# Side-chain swaps in a nanobody designed against a TMV resistance protein N-like target

Target sequence: MARPNGPFGKIMPPSSSTTIKSVWYDVFINHRGPDTKQTLAASIYSALKPLGVEVFLDEPELQLGDSIPFELQYAITTSFLHIVILSPRYAESTWCLQELSLMLKTGQKVILVFYNVDISDIRYIKGNYAKAFSKHEAQARYTSQMLEEWKMALQTVSFFKDHTVNNEE

Starting nanobody: EVQLVESGGGLVQPGGSLRLSCVGSGRFLSAYFVGWYRQAPGQEPEFLARIFSDGDTNYADSVKGRFTISRDLAKSTVYLQMDYLKPEDTAVYYCNAGFLRSRESAWGQGTQVTVSS

This is the structural model for those sequences.
């Protein structure tokens, strides 16, 4: 390699400029949009924006490709705070699972919201979560190691002490 | 514009200490925050610490109590004091500055820290 890569794998120009045209956010909201977009996630977004808090709210209904793009990776890694909304069909979104796995590696603060789910279903991969992983295994788009990493990430966050439970009807 | 240059990396024995420096130019002193990240080979970048324009600090749990971020505004410099270093702290360390109005950020080129016998 002629030059070292910078963070996130980018090749850094030698001392000419270090400003990367990247935007940082205060808060990253990880959620499955169809479960939460019109309810809890929208409420959090609407409460924060007037306070001058810059919020990244993903558009999961527009998921493209099998892997999260650089812009999402950058936003996740550089945000000061992650809010993870674990909803009934959350594990159906492989993008949400990939984002969750990355969040746990960054060392930034994470706040969990268990939204209309039983924590034991997340901790032990039951119910809708078991169904979601069965579908991912059957589709074989991701390795068994990746699926196990995602299950481990869900188990890890299910034991976080800093969380909120929200059960709306 | 802004340029950031890290220095102070090197080889150190386990249990040792290093102080990294991030020297900034241009509008560096206007930064809303300056912080430190590290990246080991094959790993994702990890947040370590940041200092805001009002002097408040944040630390990752993994380094709290061992690492201290500080600044010297007269020298346009932000420091990361690293104590009780472990082999797991081996990585390239990057300085990062963010600006409130533009929401743009800047990164330095990185400095290598190696903790080994």
């Amino acid at each position: 390699m002629a030059r070292p890569n910078g963070p996130f794998g980018k090749i850094m120009p030698p001392s000419s400029s270090t400003t990367i045209k990247s935007v940082w956010y205060d808060v990253f909201i990880n959620h499955r949009g169809p479960d939460t977009k019109q309810t809890l996630a929208a409420s959090i977004y609407s409460a924060l924006k007037p306070l001058g808090v810059e919020v990244f709210l993903d558009e999961p209904e527009l998921q493209l490709g099998d892997s999260i793009p650089f812009e999402l990776q950058y936003a996740i890694t550089t945000s000061f705070l992650h809010i993870v909304i674990l909803s009934p069909r959350y594990a159906e979104s492989t993008w949400c699972l990939q984002e969750l796995s990355l969040m746990l590696k960054t060392g930034q603060k994470v706040i969990l919201v268990f939204y209309n789910v039983d924590i034991s279903d997340i901790r032990y991969i039951k119910g809708n979560y078991a169904k979601a992983f069965s579908k991912h295994e059957a589709q074989a788009r991701y390795t068994s190691q990746m699926l196990e990493e995602w299950k481990m990430a869900l188990q890890t966050v299910s034991f976080f002490k800093d969380h909120t439970v929200n059960n709306e009807e | 514009e802004v340029q950031l240059v890290e220095s102070g990396g090197g080889l150190v024995q386990p249990g040792g200490s290093l102080r990294l420096s991030c020297v900034g130019s241009g509008r560096f002193l206007s930064a809303y925050f300056v912080g430190w990240y590290r990246q080991a080979p094959g790993q994702e970048p990890e947040f370590l610490a940041r200092i805001f324009s009002d002097g408040d600090t944040n630390y990752a749990d993994s380094v709290k109590g061992r690492f201290t971020i500080s600044r010297d505004l007269a020298k346009s410099t932000v420091y990361l004091q690293m104590d009780y270093l472990k082999p797991e702290d081996t990585a390239v360390y990057y300085c990062n500055a963010g600006f409130l109005r533009s929401r743009e950020s800047a990164w330095g080129q990185g400095t290598q820290v190696t903790v080994s016998s």

The target was TMV resistance protein N-like from Cryptomeria japonica, possibly a single domain of it. In the starting model, the nanobody's three CDR loops lay around target W24, D26, E54, Y74 and F80, while its framework met target P7, F8, T77 and T106.

All structures were computed, and every statement about binding rests on a prediction rather than a measurement. Each mutant was compared with the parent sequence, meaning the best design up to that point. Numbering is sequential along each chain, with no antibody scheme, and all swaps were in the nanobody.

## F28->I and Y32->K

Both positions lay in CDR1, where F28 had no lasting contact and Y32 rested against target W24. The modelled interface improved greatly, and this mutant became the parent sequence.

I28 remained free, whereas K32 kept the W24 contact and added a salt bridge to target D26. Lysine plausibly suited this spot by offering a hydrocarbon stem to the ring and a positive tip to the acid. However, the pose also shifted, and neither swap was tested alone.

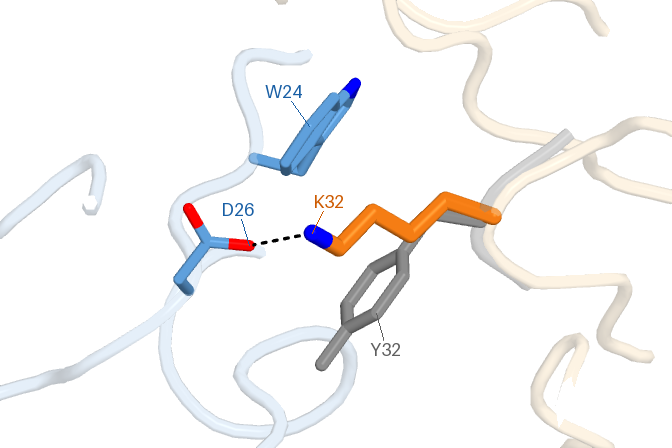
Y32->K beside target W24 and D26, with the old binder laid onto the new pose, the old side chain gray, the new one orange and target residues blue. Dashes in these pictures mark polar contacts in a single prediction; the text counts only contacts that most of the models share.

## R50->S, Y59->H and N96->E

In CDR2, R50 hydrogen-bonded to target Q108 and the T77 backbone and leaned on T78, while Y59 grazed target K105 to G107. N96 in CDR3 lay against target Y74 and hydrogen-bonded to it. Predicted affinity fell sharply, and the parent sequence was kept.

The pose moved. E96 still engaged Y74 and H59 remained peripheral, but S50 only brushed T77. Losing the arginine's hydrogen bonds was a likely cause, although the swaps were not separated.

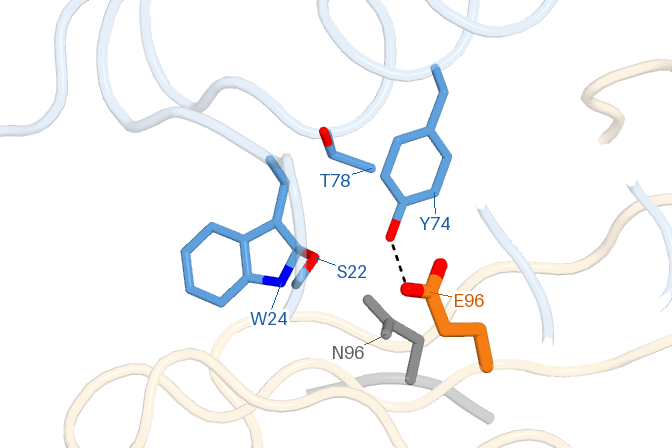
N96->E with target S22, W24, Y74 and T78.

## S105->E

S105 in CDR3 hydrogen-bonded to the target S22 backbone and to Y74, whose ring it also touched. The swap brought a large predicted loss and was dropped.

The mutant could not be placed reliably on the target. A snug polar site that accepted serine probably had no room for a longer, charged side chain.

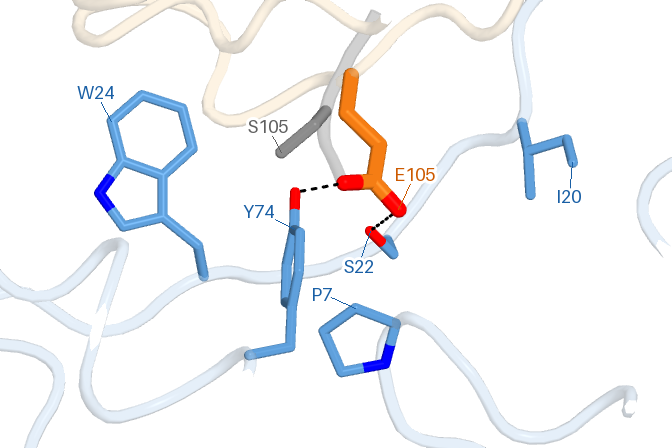
S105->E with target P7, I20, S22, W24 and Y74.

## F33->L and R50->V

F33 in CDR1 sat against target W24 and T78, and R50 bonded to target T77 and Q108. This mutant was predicted to bind far more weakly and was set aside.

Its binding mode was uncertain. Leucine offers less flat surface than phenylalanine, and valine has no side-chain hydrogen-bond donor, so either swap could have been responsible.

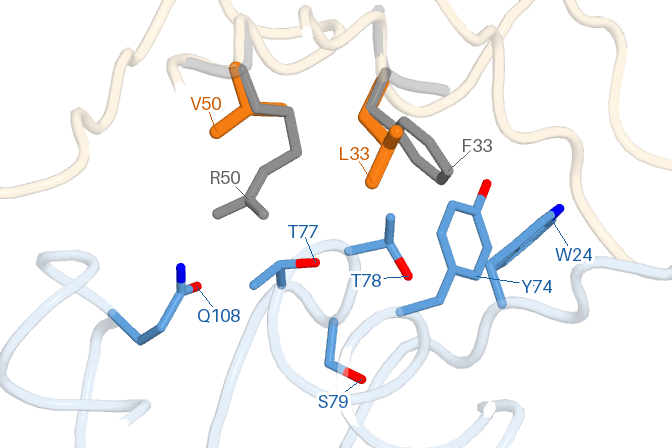
F33->L and R50->V laid onto the earlier pose, with target W24, Y74, T77, T78, S79 and Q108.

## R50->Y

Here R50, with its links to target T77, T78 and Q108, was changed alone. The modelled interface deteriorated severely, leaving the parent sequence in place.

No dependable pose emerged. Bulk evidently did not suffice, probably because a rigid ring with one hydroxyl cannot reproduce arginine's flexible reach and spread of donors.

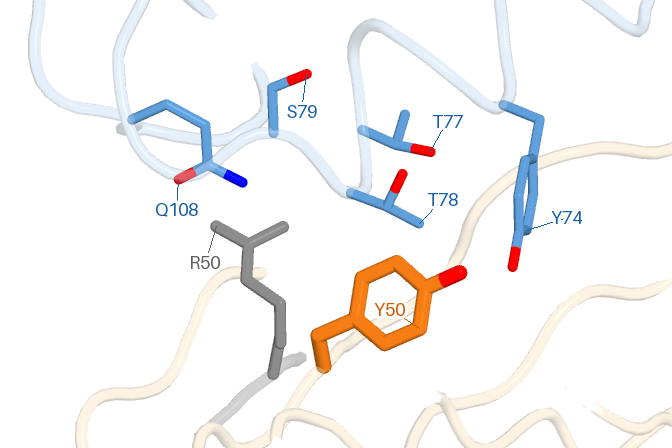
R50->Y with target Y74, T77, T78, S79 and Q108.

## A31->S

A31 in CDR1 made no sustained contact with the target. Predicted affinity was essentially unchanged, and the swap was not retained.

S31 found no partner either, although nearby F33 now reached target Y74. A small change facing away from the interface apparently mattered little.

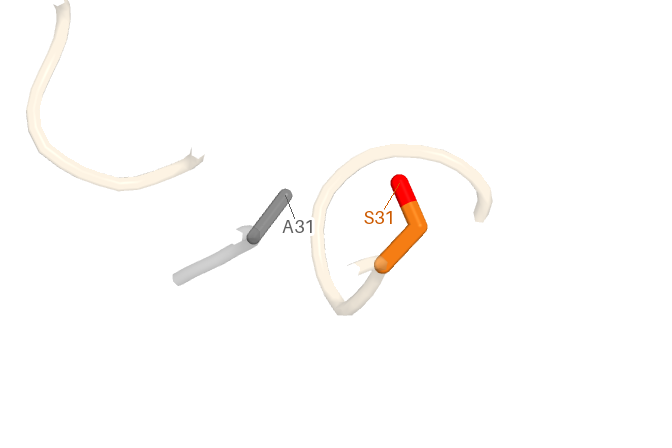
A31->S, with no target residue near enough to draw.

## R101->G

R101 in CDR3 had no regular partner on the target. The swap gave a clear predicted gain, and the mutant became the parent sequence.

G101 also stayed clear of the target. In the framework, E44 gained a hydrogen bond to target Q73, Y94 met target F8, and W107 traded target M12 for P7. Glycine may have let the loop settle differently, but no direct contact explained the gain.

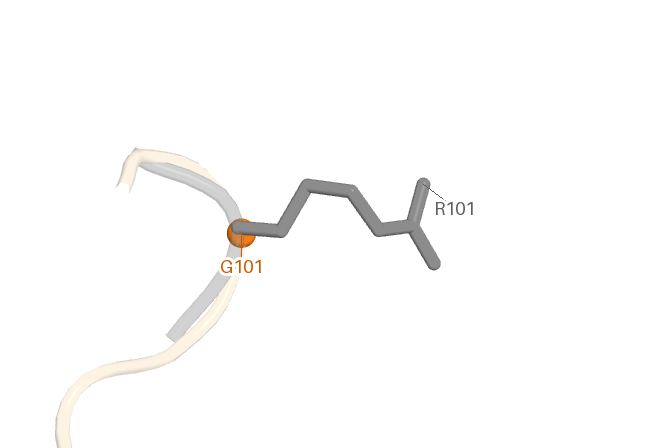
R101->G, with no target residue close enough to show.

## N96->V, R103->Y and S105->Y

Within CDR3, N96 and S105 both hydrogen-bonded to target Y74, and S105 also to target S22. R103 paired with the target W24 backbone and formed a salt bridge with E54. A steep predicted loss followed, and none of the swaps was kept.

The model gave no trustworthy placement. Valine removed a polar group, and the tyrosines removed a charge and may have crowded the site at 105, but their individual effects were unresolved.

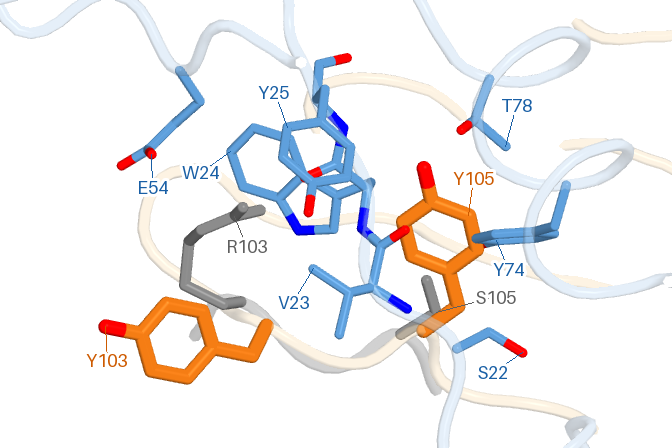
S105->Y and R103->Y laid onto the earlier pose, with target S22, V23, W24, Y25, E54, Y74 and T78.

## R50->Y and N58->A

R50 still bonded to target T77 and Q108, and N58, also in CDR2, hydrogen-bonded to the target G107 backbone. The pair was expected to hurt binding and was discarded.

Y50 lay against T77 and T78 without hydrogen bonds, and A58 only skimmed target T106 and Q108. Nanobody D54 gained a salt bridge to target K109, but framework D61 lost target K105. The new contacts apparently did not repay the lost polar ones. The loss was milder than for R50->Y alone, though the parent sequence also differed.

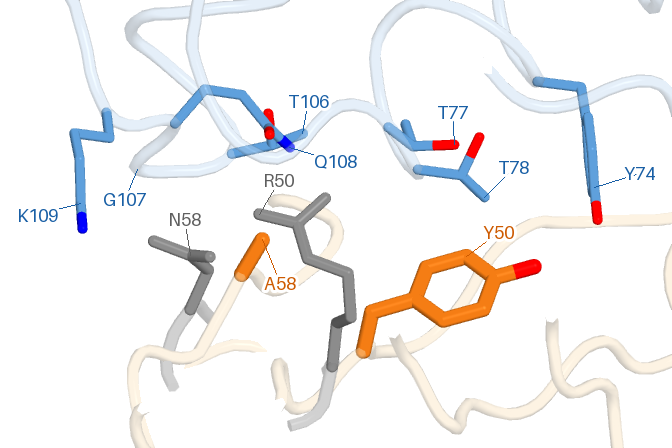
R50->Y and N58->A with target Y74, T77, T78, T106, G107, Q108 and K109.

## E104->R

E104 in CDR3 lay alongside target K21 and formed a salt bridge with it. Predicted affinity fell, so glutamate stayed.

R104 touched target I20 instead. Reversing the charge removed the salt bridge and put a positive group near the lysine, which probably accounted for the loss.

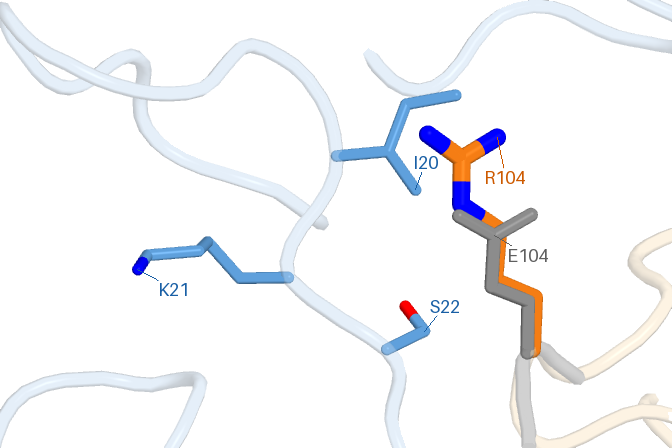
E104->R with target I20, K21 and S22.

## R103->L

R103 lay across target V23, Y25 and E54, with a salt bridge to E54 and hydrogen bonds to the W24 backbone. The mutant was predicted to bind more weakly and was not carried forward.

L103 preserved the main-chain pairing with W24 and touched V23, W24 and E54, but lost the salt bridge and the additional bond to W24. Leucine seemed to replace arginine's stem but not its polar head.

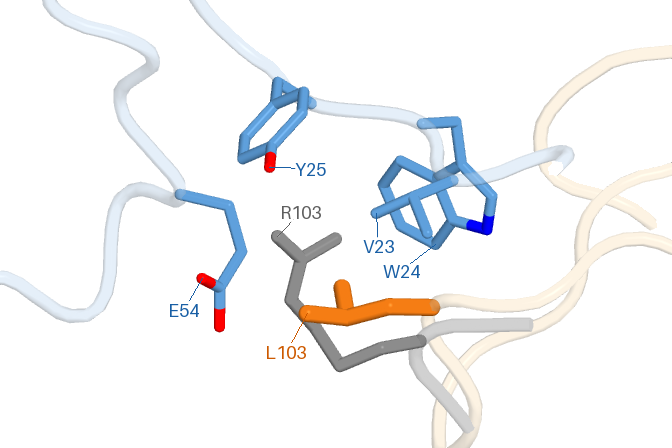
R103->L with target V23, W24, Y25 and E54.

## N96->Q

N96 touched and hydrogen-bonded to target Y74. With this swap the modelled interface deteriorated markedly, and the parent sequence stood.

Q96 left Y74 and only grazed target T78, while framework contacts with target F8, F70 and Q73 disappeared. The extra methylene may have misplaced the amide. Length alone was an incomplete explanation, since the similarly sized E96 had kept the Y74 bond in an earlier mutant.

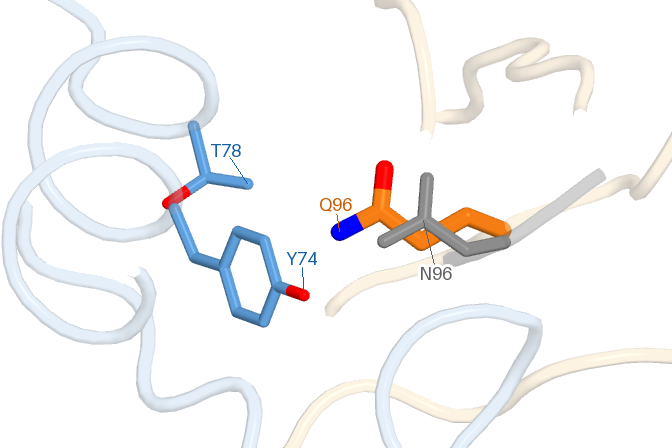
N96->Q with target Y74 and T78.

## F52->L and G98->R

F52 in CDR2 covered target S79 and F80, and G98 in CDR3 lightly touched target W24. Predicted affinity fell steeply, and both swaps were dropped.

The complex could not be modelled with confidence. Arginine may have crowded the space that glycine left beside W24, although a contribution from L52 could not be excluded.

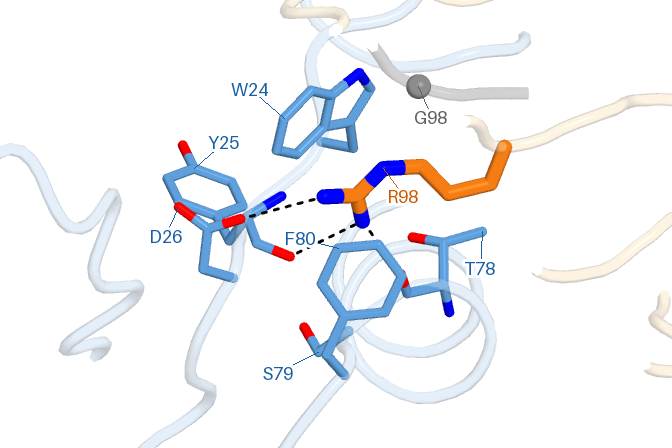
G98->R with target W24, Y25, D26, T78, S79 and F80.

## F52->I, D56->S and N96->S

F52 contacted target S79 and F80, D56 in CDR2 formed a salt bridge with target K109, and N96 bonded to target Y74. This mutant was predicted to bind more tightly and became the parent sequence.

I52 kept F80, S56 lost the salt bridge, and S96 retained the Y74 hydrogen bond. F33 now also reached Y74 and F80, and R50 bonded to the target backbone from T77 to S79. Smaller side chains may have allowed closer seating, but no single swap could be credited.

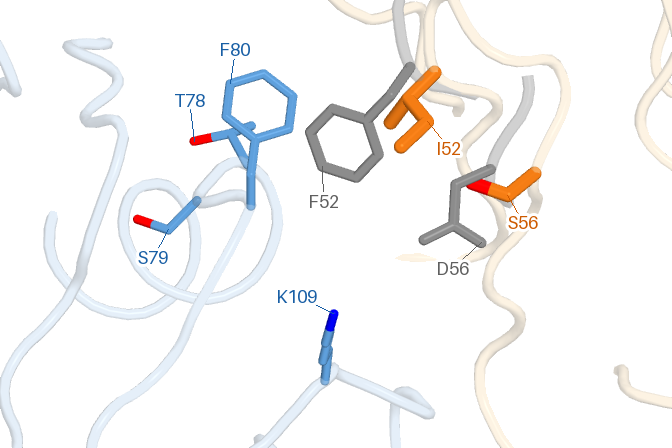
F52->I and D56->S with target T78, S79, F80 and K109.

## R50->Q and R103->W

R50 bonded to target Q108 and the T77 to S79 backbone, while R103 engaged target W24 and E54. The result was a large predicted loss, and both arginines were retained.

The mutant had no reliable pose. Glutamine is shorter than arginine and tryptophan more rigid, and both are uncharged. Earlier single swaps suggested that either position could have contributed.

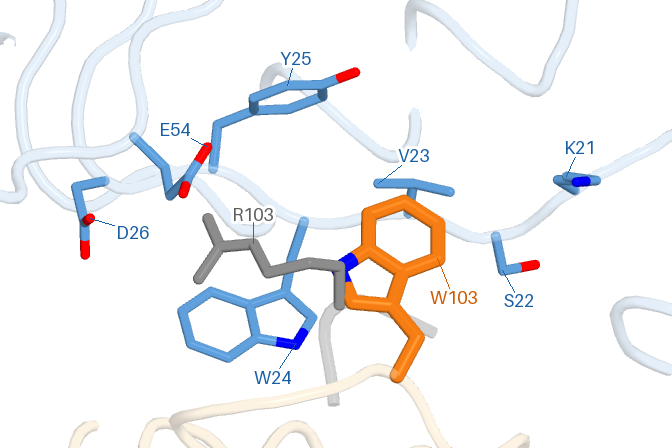
R103->W laid onto the earlier pose, with target K21, S22, V23, W24, Y25, D26 and E54.

## K32->G and F99->Y

K32 lay against target W24 and F80 and paired with D26, whereas F99 in CDR3 only brushed W24. Together the swaps were expected to hurt binding badly, and the parent sequence was kept.

No convincing placement was found. Removing the lysine side chain and its salt bridge seemed the likelier cause, but the hydroxyl added at 99 was not tested separately.

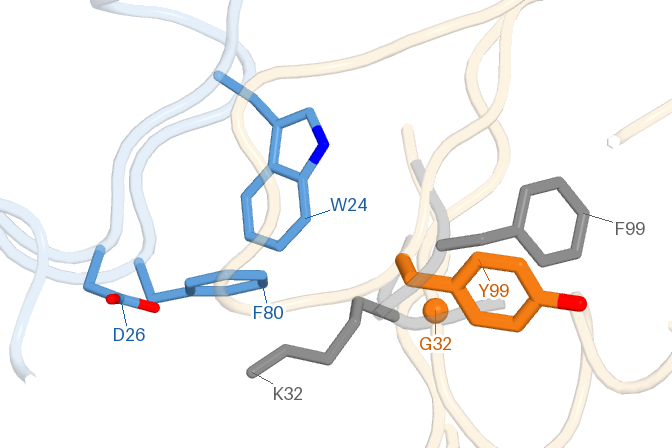
K32->G and F99->Y laid onto the earlier pose, with target W24, D26 and F80.

## The final design and what the predictions favored

The best design carried F28->I, Y32->K, F52->I, D56->S, N96->S and R101->G. Its interface was modelled with confidence, and it was predicted to bind far more tightly than the starting nanobody.

Final sequence: EVQLVESGGGLVQPGGSLRLSCVGSGRILSAKFVGWYRQAPGQEPEFLARIISDGSTNYADSVKGRFTISRDLAKSTVYLQMDYLKPEDTAVYYCSAGFLGSRESAWGQGTQVTVSS

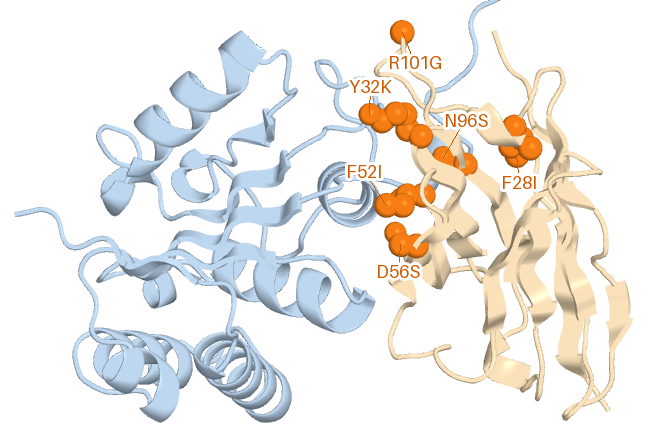
The final complex, with the target pale blue, the nanobody pale orange and side chains that differ from the start as orange spheres.

The predictions favored long, positive side chains at three nanobody positions: K32 beside target W24 and D26, R103 beside target W24 and E54, and R50 donating hydrogen bonds to target Q108 and the T77 to S79 backbone. Every mutant that replaced one of these residues showed a predicted loss.

Around target Y74, the models favored small polar residues, with serine or asparagine at 96 and serine at 105. Hydrophobic cover came from F33 against target W24, Y74, T78 and F80, and from I52 against F80. Framework Y37, P45, F47, Y94 and W107, none of which was varied, covered the surface around target F8, F70 and T77.

The predictions argued against glutamine at 96, glutamate at 105, arginine at 104 near target K21 and, less certainly, bulk at 98. Contacts alone were an imperfect guide: the D56 salt bridge proved dispensable in the final combination, and glycine at 101 was expected to help without touching the target.